# Reading a nanobody interface on the ribosomal protein L7ae, residue by residue

Target, 50S ribosomal protein L7ae from a Bacillota bacterium: MNKLITILGFAQKAGKIASGETATEQVINRKKACLVLVALDASAGTSAKFMELCLKNNIPVFNAGLKLELGNAIGRSPRSCIAFLDNGFARAAIEALKATTEV

Starting binder, a 124-residue nanobody: QVQLQESGGGLVQAGGSLRLSCTVSGRTSSNYWLGWFRQAAGKGREFVAAMRWSDGSAYHTDSVKGRFTISKDSAKNTMYLQMNSLKPEDTAVYYCAHLGGVAGFNFARFYDNWGQGTQVTVSS

Predicted starting complex, target first:
């Protein structure tokens, strides 16, 4: 969804994104993550790891975007996971994801 | 459009087992999640387990891992929750819920359709 890509770009420019497995895990454990995205094409092991971490830490976790799309949105190589560090950007991302969810 | 009907609740002694069923009708998509939530008296709805319907990927909250297992029978459009080694703290109304799309499966507020709930009471 183009809105999600735009929000990712703005959040990255504002310094409110952590990306990649190590950084994302750290912000989840430090309770700084407001929302986590796990790429649709992330490995089963990576997906399970971050779904479990977010469950344990009561963080919303969404399966959304391809690794290439997520990486491109923040000006980086492909990313299997991304964390929003700001509630405002996280709420906007959630609304964008809900708006693209249709039957 | 999606309708959910739970069954299988009841009274059971601690250490016992129950199997909950959730039958889905009116389906409109193949890409959805079904979840189990529970609500004890005076508390909010707590995530228990969820499954991505397309591939059967399942996740359970820590307090029920090893005791509860979510499963499905695609031919019957039915999701199950097998509850073993039941404890008094498992006493709650159990709800089946549908989530269409990519929203977070681990929070009740993202689910778009809910069953009526079935009471599970575990006596000591």
């Amino acid at each position: 969804m183009n809105k999600l890509i735009t929000i990712l770009g703005f959040a990255q420019k504002a310094g409110k994104i952590a990306s990649g497995e190590t950084a994302t895990e750290q912000v989840i454990n430090r309770k700084k993550a407001c929302l986590v995205l796990v790429a649709l094409d992330a490995s089963a092991g990576t997906s399970a790891k971050f779904m479990e971490l977010c469950l344990k830490n009561n963080i919303p976790v969404f399966n959304a975007g391809l690794k290439l799309e997520l990486g491109n949105a923040i000006g980086r190589s492909p990313r299997s996971c991304i964390a929003f560090l700001d509630n405002g950007f996280a709420r906007a991302a959630i609304e964008a994801l809900k708006a693209t969810t249709e039957v | 459009q999606v309708q959910l009907q739970e069954s299988g609740g009841g009274l059971v002694q601690a250490g016992g087992s129950l199997r909950l069923s959730c039958t889905v009708s009116g389906r409109t998509s193949s890409n959805y999640w079904l979840g189990w939530f529970r609500q004890a008296a005076g508390k909010g709805r707590e995530f228990v387990a969820a499954m991505r319907w397309s591939d059967g990927s399942a996740y359970h909250t820590d307090s029920v891992k090893g005791r509860f297992t979510i499963s499905k029978d695609s031919a019957k459009n039915t999701m199950y929750l097998q509850m073993n080694s039941l404890k008094p703290e498992d006493t709650a109304v159990y709800y089946c819920a549908h989530l269409g799309g990519v929203a977070g499966f681990n929070f009740a507020r993202f689910y778009d359709n809910w069953g009526q709930g079935t009471q599970v009471t575990v006596s000591s």

## The site

Numbering runs straight along each chain as shown, not by an antibody scheme. The target is a small RNA-binding protein of the ribosome. The surface in question combines two helical stretches (target Ser47 to Lys56 and Ile94 to Thr101), the loop Asn58 to Pro60, and the strand Val61 to Ala64. It is mostly greasy, with Met51, Leu55, Val61, Phe62 and Ile94 exposed, and it has charged residues such as Glu52 and Lys98 around them.

In the starting design, CDR3 does most of the work. Binder Phe105 sits on target Met51 and Val61, Phe110 on Phe62 and Ile94, and Phe107 on the loop. The Asn106 side chain hydrogen-bonds to the backbone of target Ile59. From CDR2, binder Tyr59 rests on Met51 and Arg52 hydrogen-bonds to Asn63. From the framework, Phe47 meets Leu55 and Lys65 forms a salt bridge with Glu52.

Both the structures and the effects described here are computed, judged from predicted models of the binding interface; nothing has been measured.

Each design below is compared with the best design so far, which at the outset is the starting binder.

## The start of CDR3 and the CDR2 face

The first design is G100D, early in CDR3. With G100D installed, the binder is predicted to prove superior, so Asp100 is carried forward. The contacts don't say why. Binder Gly100 only grazes target Thr101, near the end of the chain, and Asp100 makes no lasting contact in its place. The gain is best noted without a mechanism.

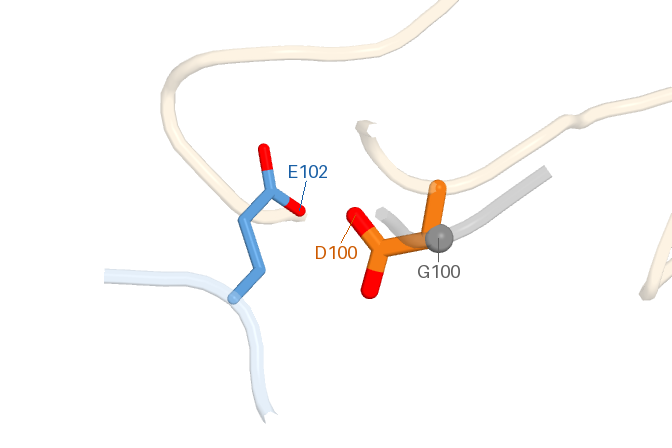
Close-up of G100D, with the old side chain gray, the new one orange and target Glu102 blue. Throughout, dashed lines are the polar contacts of just the one model drawn; the text goes by what most predictions agree on, which may be fewer bonds.

Next comes N31M + Y59W + V102M, touching CDR1, CDR2 and CDR3 together. What this trio does to predicted binding is weaken it, and the best design so far stands. Binder residue 31 has no steady contact with the target before or after. Tyr59 lies on target Ala48, Met51 and Glu52, while Trp59 keeps only the first two. Met102 leans more firmly on Phe62 and Asn63 than Val102 does, but gives up a light touch on Leu97. The loss belongs to the set; no single replacement can be blamed from this design.

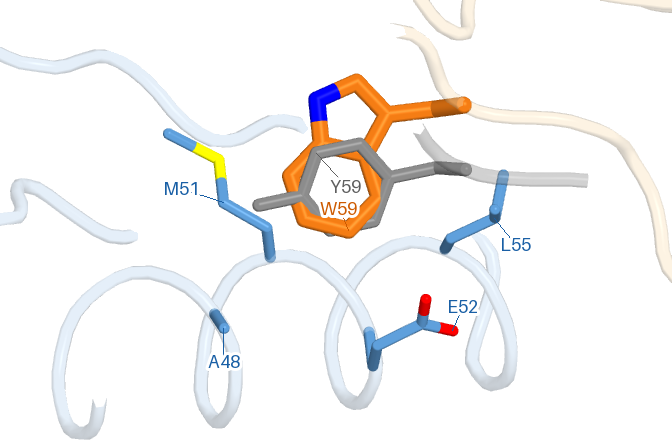
Close-up of Y59W, with target Ala48, Met51, Glu52 and Leu55.

## Binder residues 103 and 104 over the target's strand

G104S changes the middle of CDR3, directly over the strand. The verdict on G104S is improved predicted binding, and Ser104 is kept. Gly104 merely skims target Val61 and Phe62. Ser104 packs against Pro60, Val61 and Phe62, and its side chain hydrogen-bonds to the backbone of Val61. Phe105 next door also picks up Leu55. The likely reason is that a small hydroxyl adds a polar contact that glycine, with no side chain, cannot make.

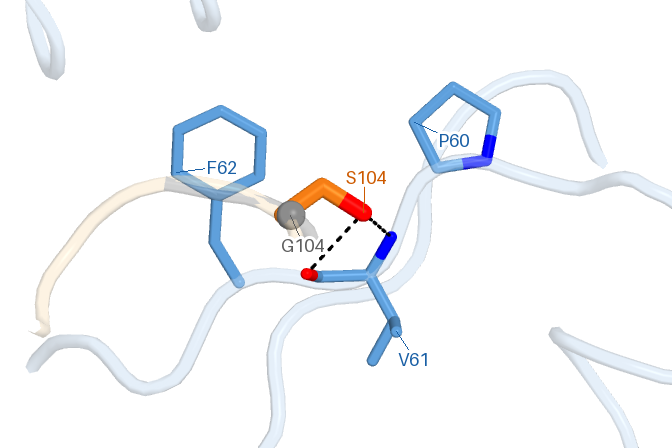
Close-up of G104S, with target Pro60, Val61 and Phe62.

One residue back is A103R. For A103R, predicted binding to the target is lower, so Ala103 stays. Both the small alanine and the long arginine pack on target Phe62, and in the new design the backbone of binder Val102 even gains a hydrogen bond with the backbone of Asn63. Nothing in these contacts accounts for the drop. One can only infer that placing a long, charged side chain here has a cost that the contacts don't show.

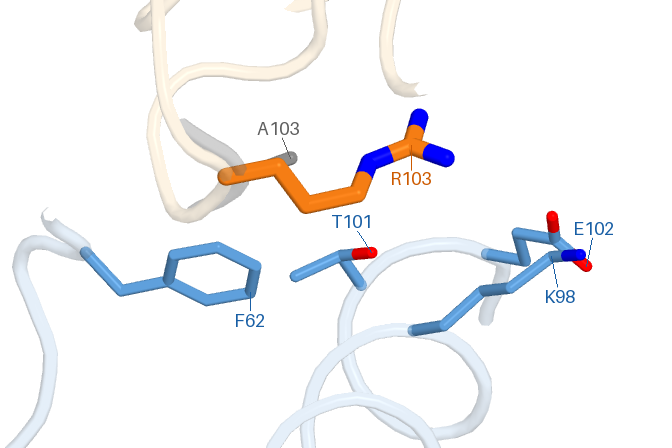
Close-up of A103R, with target Phe62, Lys98, Thr101 and Glu102.

S57I + D100N + S104A alters CDR2 and two CDR3 positions. Against the target, the prediction is strongly unfavorable, and none of the three is adopted. Before the change, binder Ser57 has no steady contact, Asp100 packs on target Thr101, and Ser104 holds Val61 as described. Afterwards the model cannot settle on a reliable placement for the binder, so the new contacts can't be read. With three replacements at once, the damage can't be assigned here.

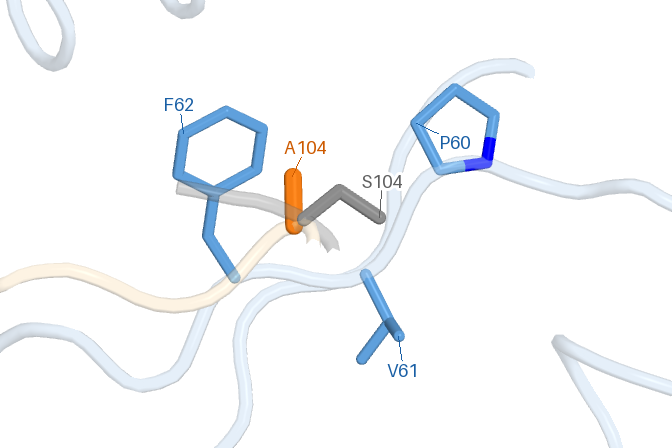
Close-up of S104A within the triple replacement, with target Pro60, Val61 and Phe62.

S104A on its own is more informative. The complex between the target and the S104A variant is predicted to bind far less tightly than the best design so far, which keeps Ser104. Ala104 still touches target Phe62 but loses Pro60, Val61 and the hydrogen bond to the Val61 backbone. Nearby, binder Ala103 lets go of Phe62 and Phe105 lets go of Leu55. Since alanine's methyl group cannot hydrogen-bond, the missing hydroxyl is a reasonable suspect. This single replacement is also enough to produce a large loss like that of the triple design.

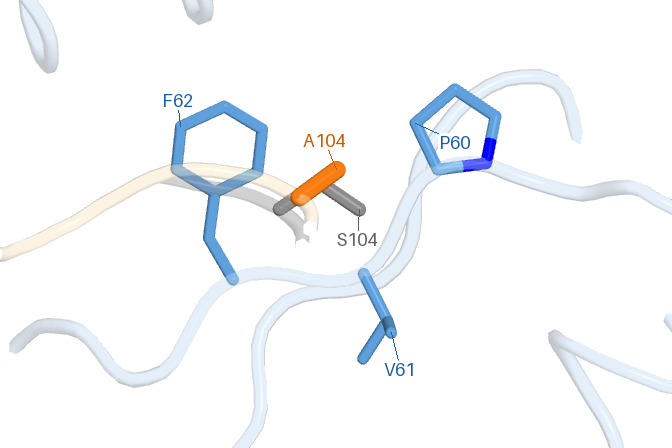
Close-up of S104A alone, with target Pro60, Val61 and Phe62.

## The phenylalanines of CDR3 and Tyr59 of CDR2

F105W swaps one aromatic residue for a larger one. With F105W installed, the binder is predicted to prove far inferior, and Phe105 remains. Phe105 nestles among target Met51, Leu55 and Val61, all of them hydrophobic. With tryptophan, the model finds no dependable arrangement of the complex. Both side chains are aromatic and greasy, so size is the plausible difference: the bulkier ring system may not fit where phenylalanine does.

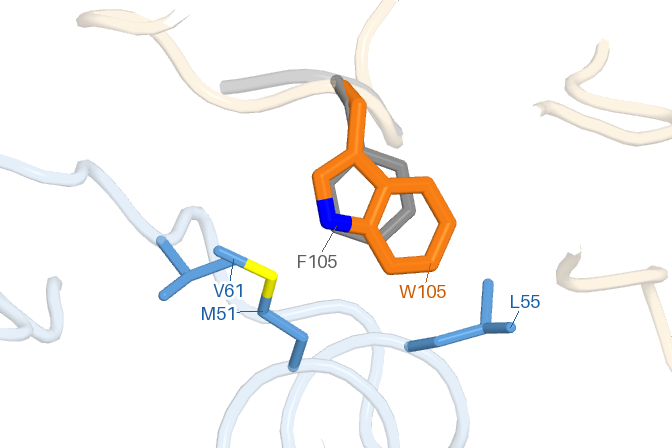
Close-up of F105W, with target Met51, Leu55 and Val61.

F105G + R109V + F110Y changes three CDR3 residues. What this combination does to predicted binding is weaken it severely, so it is set aside. It strips the side chain from position 105, removes a charge at 109, where binder Arg109 only brushes target Pro60, and adds a hydroxyl at 110, where Phe110 packs on Phe62, Ile94 and Lys98. The resulting pose is too uncertain to interpret. Losing Phe105's greasy surface probably hurts, but the design doesn't isolate it.

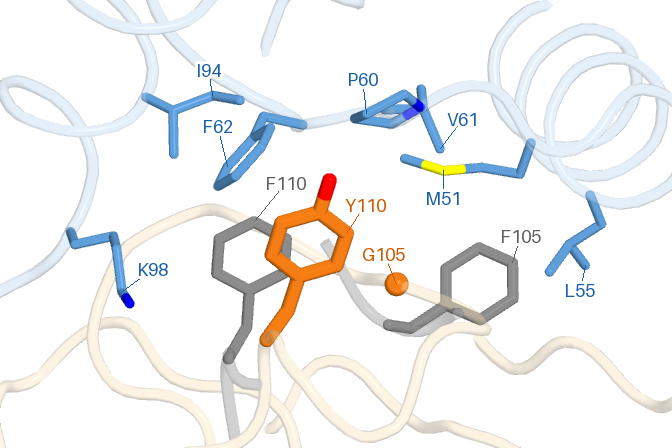
Close-up of F105G and F110Y, with target Met51, Leu55, Pro60, Val61, Phe62, Ile94 and Lys98.

F110S tests the other phenylalanine alone. The verdict on F110S is sharply reduced predicted binding, and Phe110 stays. The phenylalanine covers target Phe62 and Ile94 and lies along Lys98. Serine is small and polar, so it presumably cannot cover that hydrophobic patch; the model no longer places the binder with any confidence.

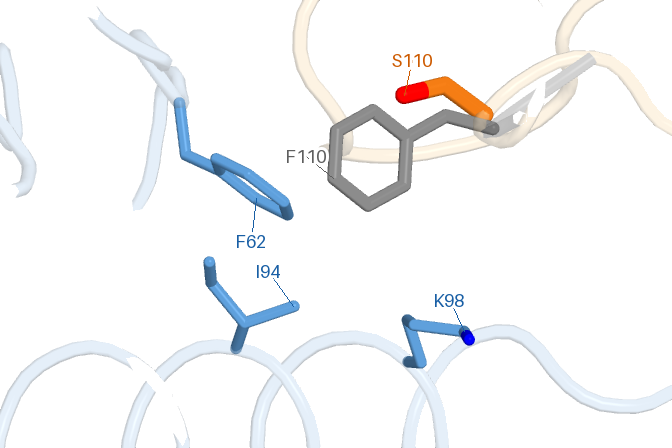
Close-up of F110S, the variant laid onto the earlier design's pose, with target Phe62, Ile94 and Lys98.

Y59N moves to CDR2. For Y59N, predicted binding to the target is much lower, and Tyr59 is retained. The tyrosine spreads over target Ala48, Met51 and Glu52 on the helix. Asparagine is shorter and has no aromatic ring, so the likely loss is packing surface. Here too the predicted placement becomes unreliable, and no replacement contacts can be described.

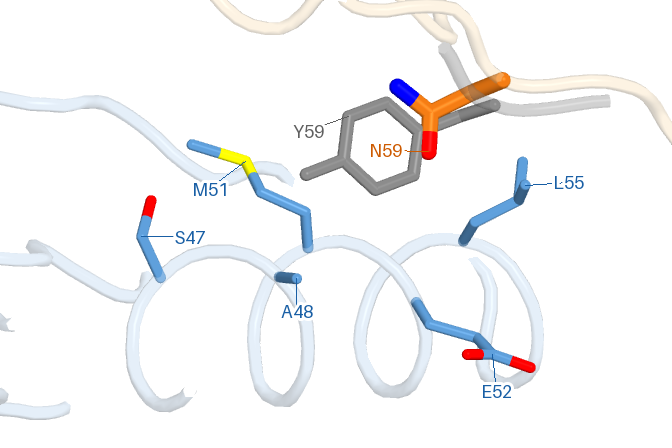
Close-up of Y59N, with target Ser47, Ala48, Met51, Glu52 and Leu55.

## Binder residue 106 and the target's loop

A103S + S104D + N106D rewrites three positions along CDR3. Against the target, this is predicted to be strongly unfavorable, so the best design so far is unchanged. At stake are Ala103's packing on target Phe62, Ser104's contacts around Val61, and the Asn106 side chain's hydrogen bond to the Ile59 backbone. The new design has no trustworthy pose. It brings in two negative charges, but whether they cause the failure, singly or together, is unresolved.

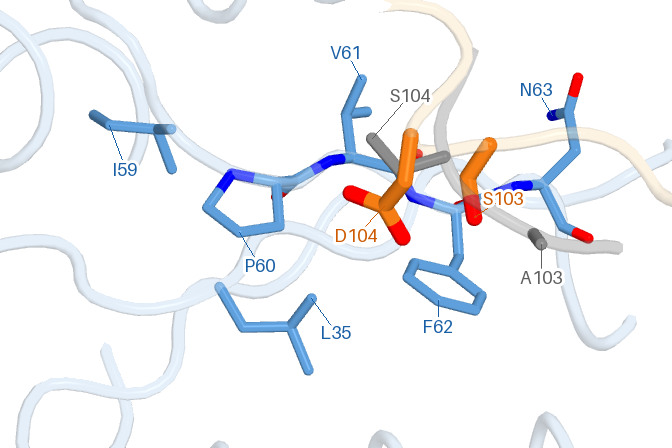
Close-up of A103S and S104D, the variant laid onto the earlier design's pose, with target Leu35, Ile59, Pro60, Val61, Phe62 and Asn63.

N106H changes only position 106. The complex between the target and the N106H variant is predicted to bind more tightly than the best design so far, and His106 is carried forward. Asn106 offers one side-chain hydrogen bond to the backbone of target Ile59. His106 keeps it, adds another to the backbone of Cys54, and packs on Cys54 and Leu55. The inferred advantage is a side chain that is still polar but has a ring large enough to pack.

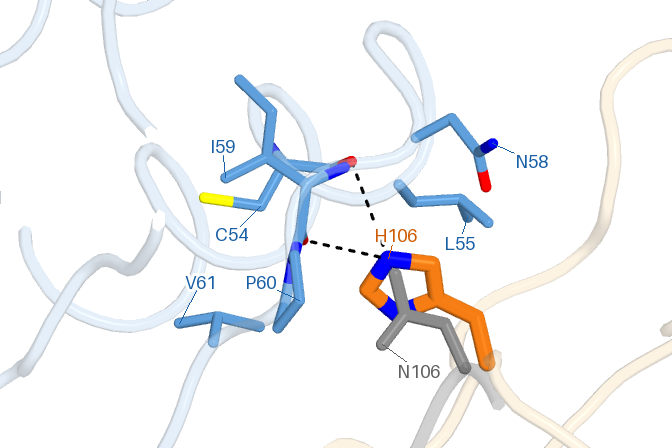
Close-up of N106H, with target Cys54, Leu55, Asn58, Ile59, Pro60 and Val61.

## Binder residues 102 and 58

V102L is a conservative swap in CDR3. With V102L installed, the binder is predicted to prove equivalent, and Val102 is kept. Valine lightly touches target Phe62, Asn63, Leu97 and Thr101; leucine packs more definitely on Asn63 and Thr101 but leaves the other two. Similar greasy side chains trading one set of contacts for another would fit a level result.

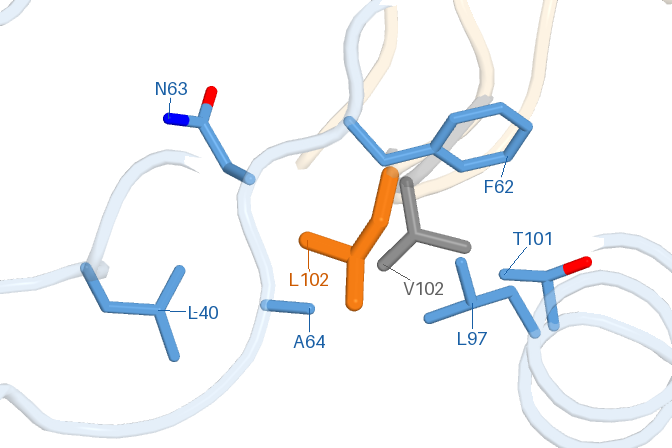
Close-up of V102L, with target Leu40, Phe62, Asn63, Ala64, Leu97 and Thr101.

A58T adds a small polar side chain in CDR2. What A58T does to predicted binding is leave it about as it is, so Ala58 stays for now. The alanine has no steady contact, and the threonine barely reaches target Glu52. A position this lightly engaged has little to gain or lose.

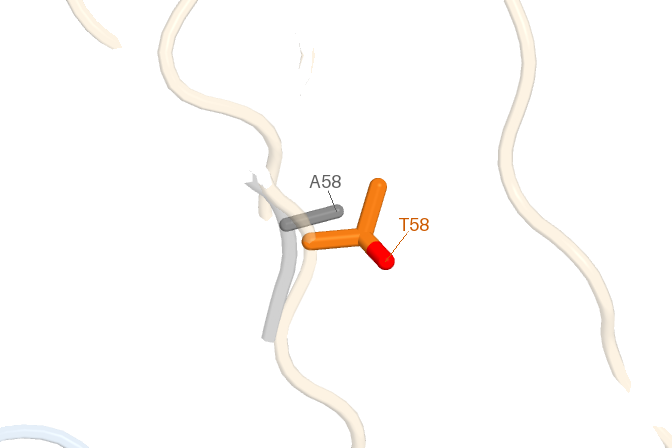
Close-up of A58T, where no target residue is close enough to be drawn.

## Binder residue 103 and its surroundings

A103R returns, now alongside His106. The verdict on A103R is again reduced predicted binding, this time by a large margin, and Ala103 remains. The alanine's contact with target Phe62 is known, but the arginine variant has no settled pose, so the contacts offer no explanation.

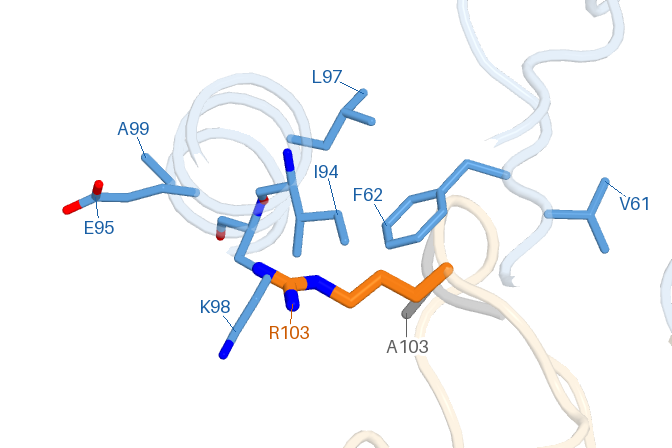
Close-up of A103R, the variant laid onto the earlier design's pose, with target Val61, Phe62, Ile94, Glu95, Leu97, Lys98 and Ala99.

A58T + A103R + F107Q puts the same arginine in different company. For this trio, predicted binding to the target is higher, and all three are carried forward. Arg103 now packs on target Phe62 and Lys98 and hydrogen-bonds to Thr101. Gln107 keeps only Pro60 of the loop contacts Phe107 had, and His106 loses its bond to the Cys54 backbone. In return, Val102 packs on Leu97, Phe105 gains Val61, and the backbones of Ser104 and Val61 hydrogen-bond. Since A103R alone does poorly and A58T alone does little, the gain seems to depend on F107Q or on the combination. F107Q has not been tried by itself.

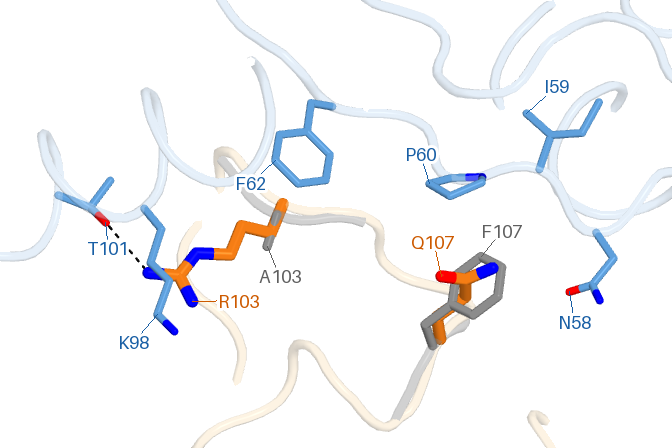
Close-up of A103R and F107Q, with target Asn58, Ile59, Pro60, Phe62, Lys98 and Thr101.

R109M replaces a charged CDR3 side chain with a greasy one. Against the target, the prediction is essentially no effect, and Arg109 stays. The arginine only brushes target Pro60 and Ile94, and the methionine makes no steady contact, so little appears to be at stake.

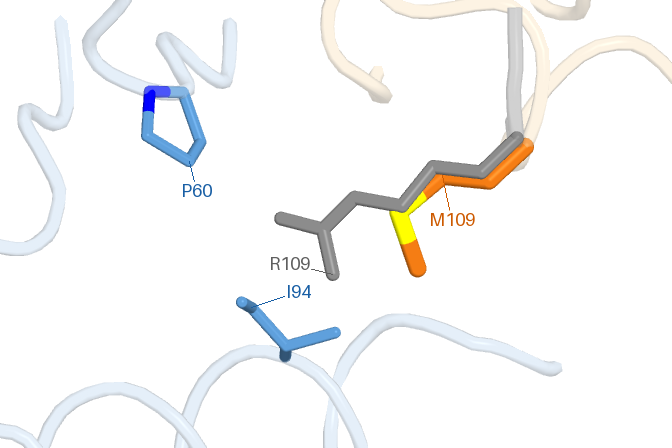
Close-up of R109M, with target Pro60 and Ile94.

R103I asks whether the arginine matters in its new setting. The complex between the target and the R103I variant is predicted to bind far less tightly than the best design so far, so Arg103 is kept. Ile103 still packs on target Phe62 and Thr101, but the contact with Lys98 and the hydrogen bond to Thr101 are gone, and Val102 drops Leu97. Isoleucine's side chain cannot hydrogen-bond, which probably explains part of the loss.

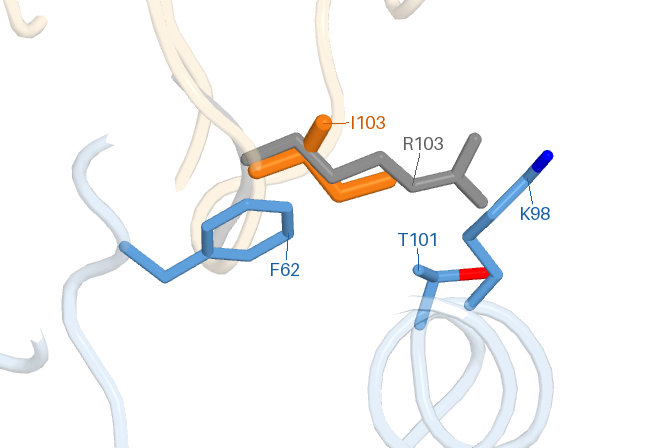
Close-up of R103I, with target Phe62, Lys98 and Thr101.

The best design overall therefore carries A58T + G100D + A103R + G104S + N106H + F107Q, and is predicted to bind far better than the starting binder, through a confidently modelled interface.

Final binder: QVQLQESGGGLVQAGGSLRLSCTVSGRTSSNYWLGWFRQAAGKGREFVAAMRWSDGSTYHTDSVKGRFTISKDSAKNTMYLQMNSLKPEDTAVYYCAHLDGVRSFHQARFYDNWGQGTQVTVSS

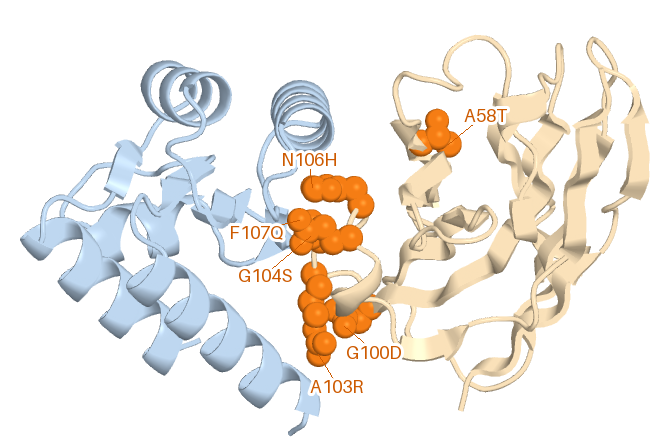
The whole final complex, with the target pale blue, the binder pale orange and the side chains that differ from the start as orange spheres.

## What this target wants from a binder

The predictions favor aromatic side chains of the right size over the greasy surface. Phe105 belongs against target Met51, Leu55 and Val61, and tryptophan is a poor substitute. Phe110 belongs over Phe62 and Ile94, where serine fails. Tyr59 suits the helix around Met51, and asparagine does not. Tryptophan at 59 and tyrosine at 110 appear only in losing combinations, so their own effects stay open.

Between these anchors, small or medium polar groups that reach the target's backbone are favored: serine at 104, ahead of glycine and well ahead of alanine, and histidine at 106, ahead of asparagine. Aspartate at either position appears only in one failed combination, which is a caution rather than a proof.

Position 103 depends on context. Arginine is favored alongside Gln107 and Thr58, where isoleucine is much worse, yet it is disfavored when introduced alone beside Phe107. Asp100 helps for reasons the contacts don't reveal. Positions 58 and 109 tolerate the single changes tried, as does 102 with leucine, so they are unpromising places to look for large gains.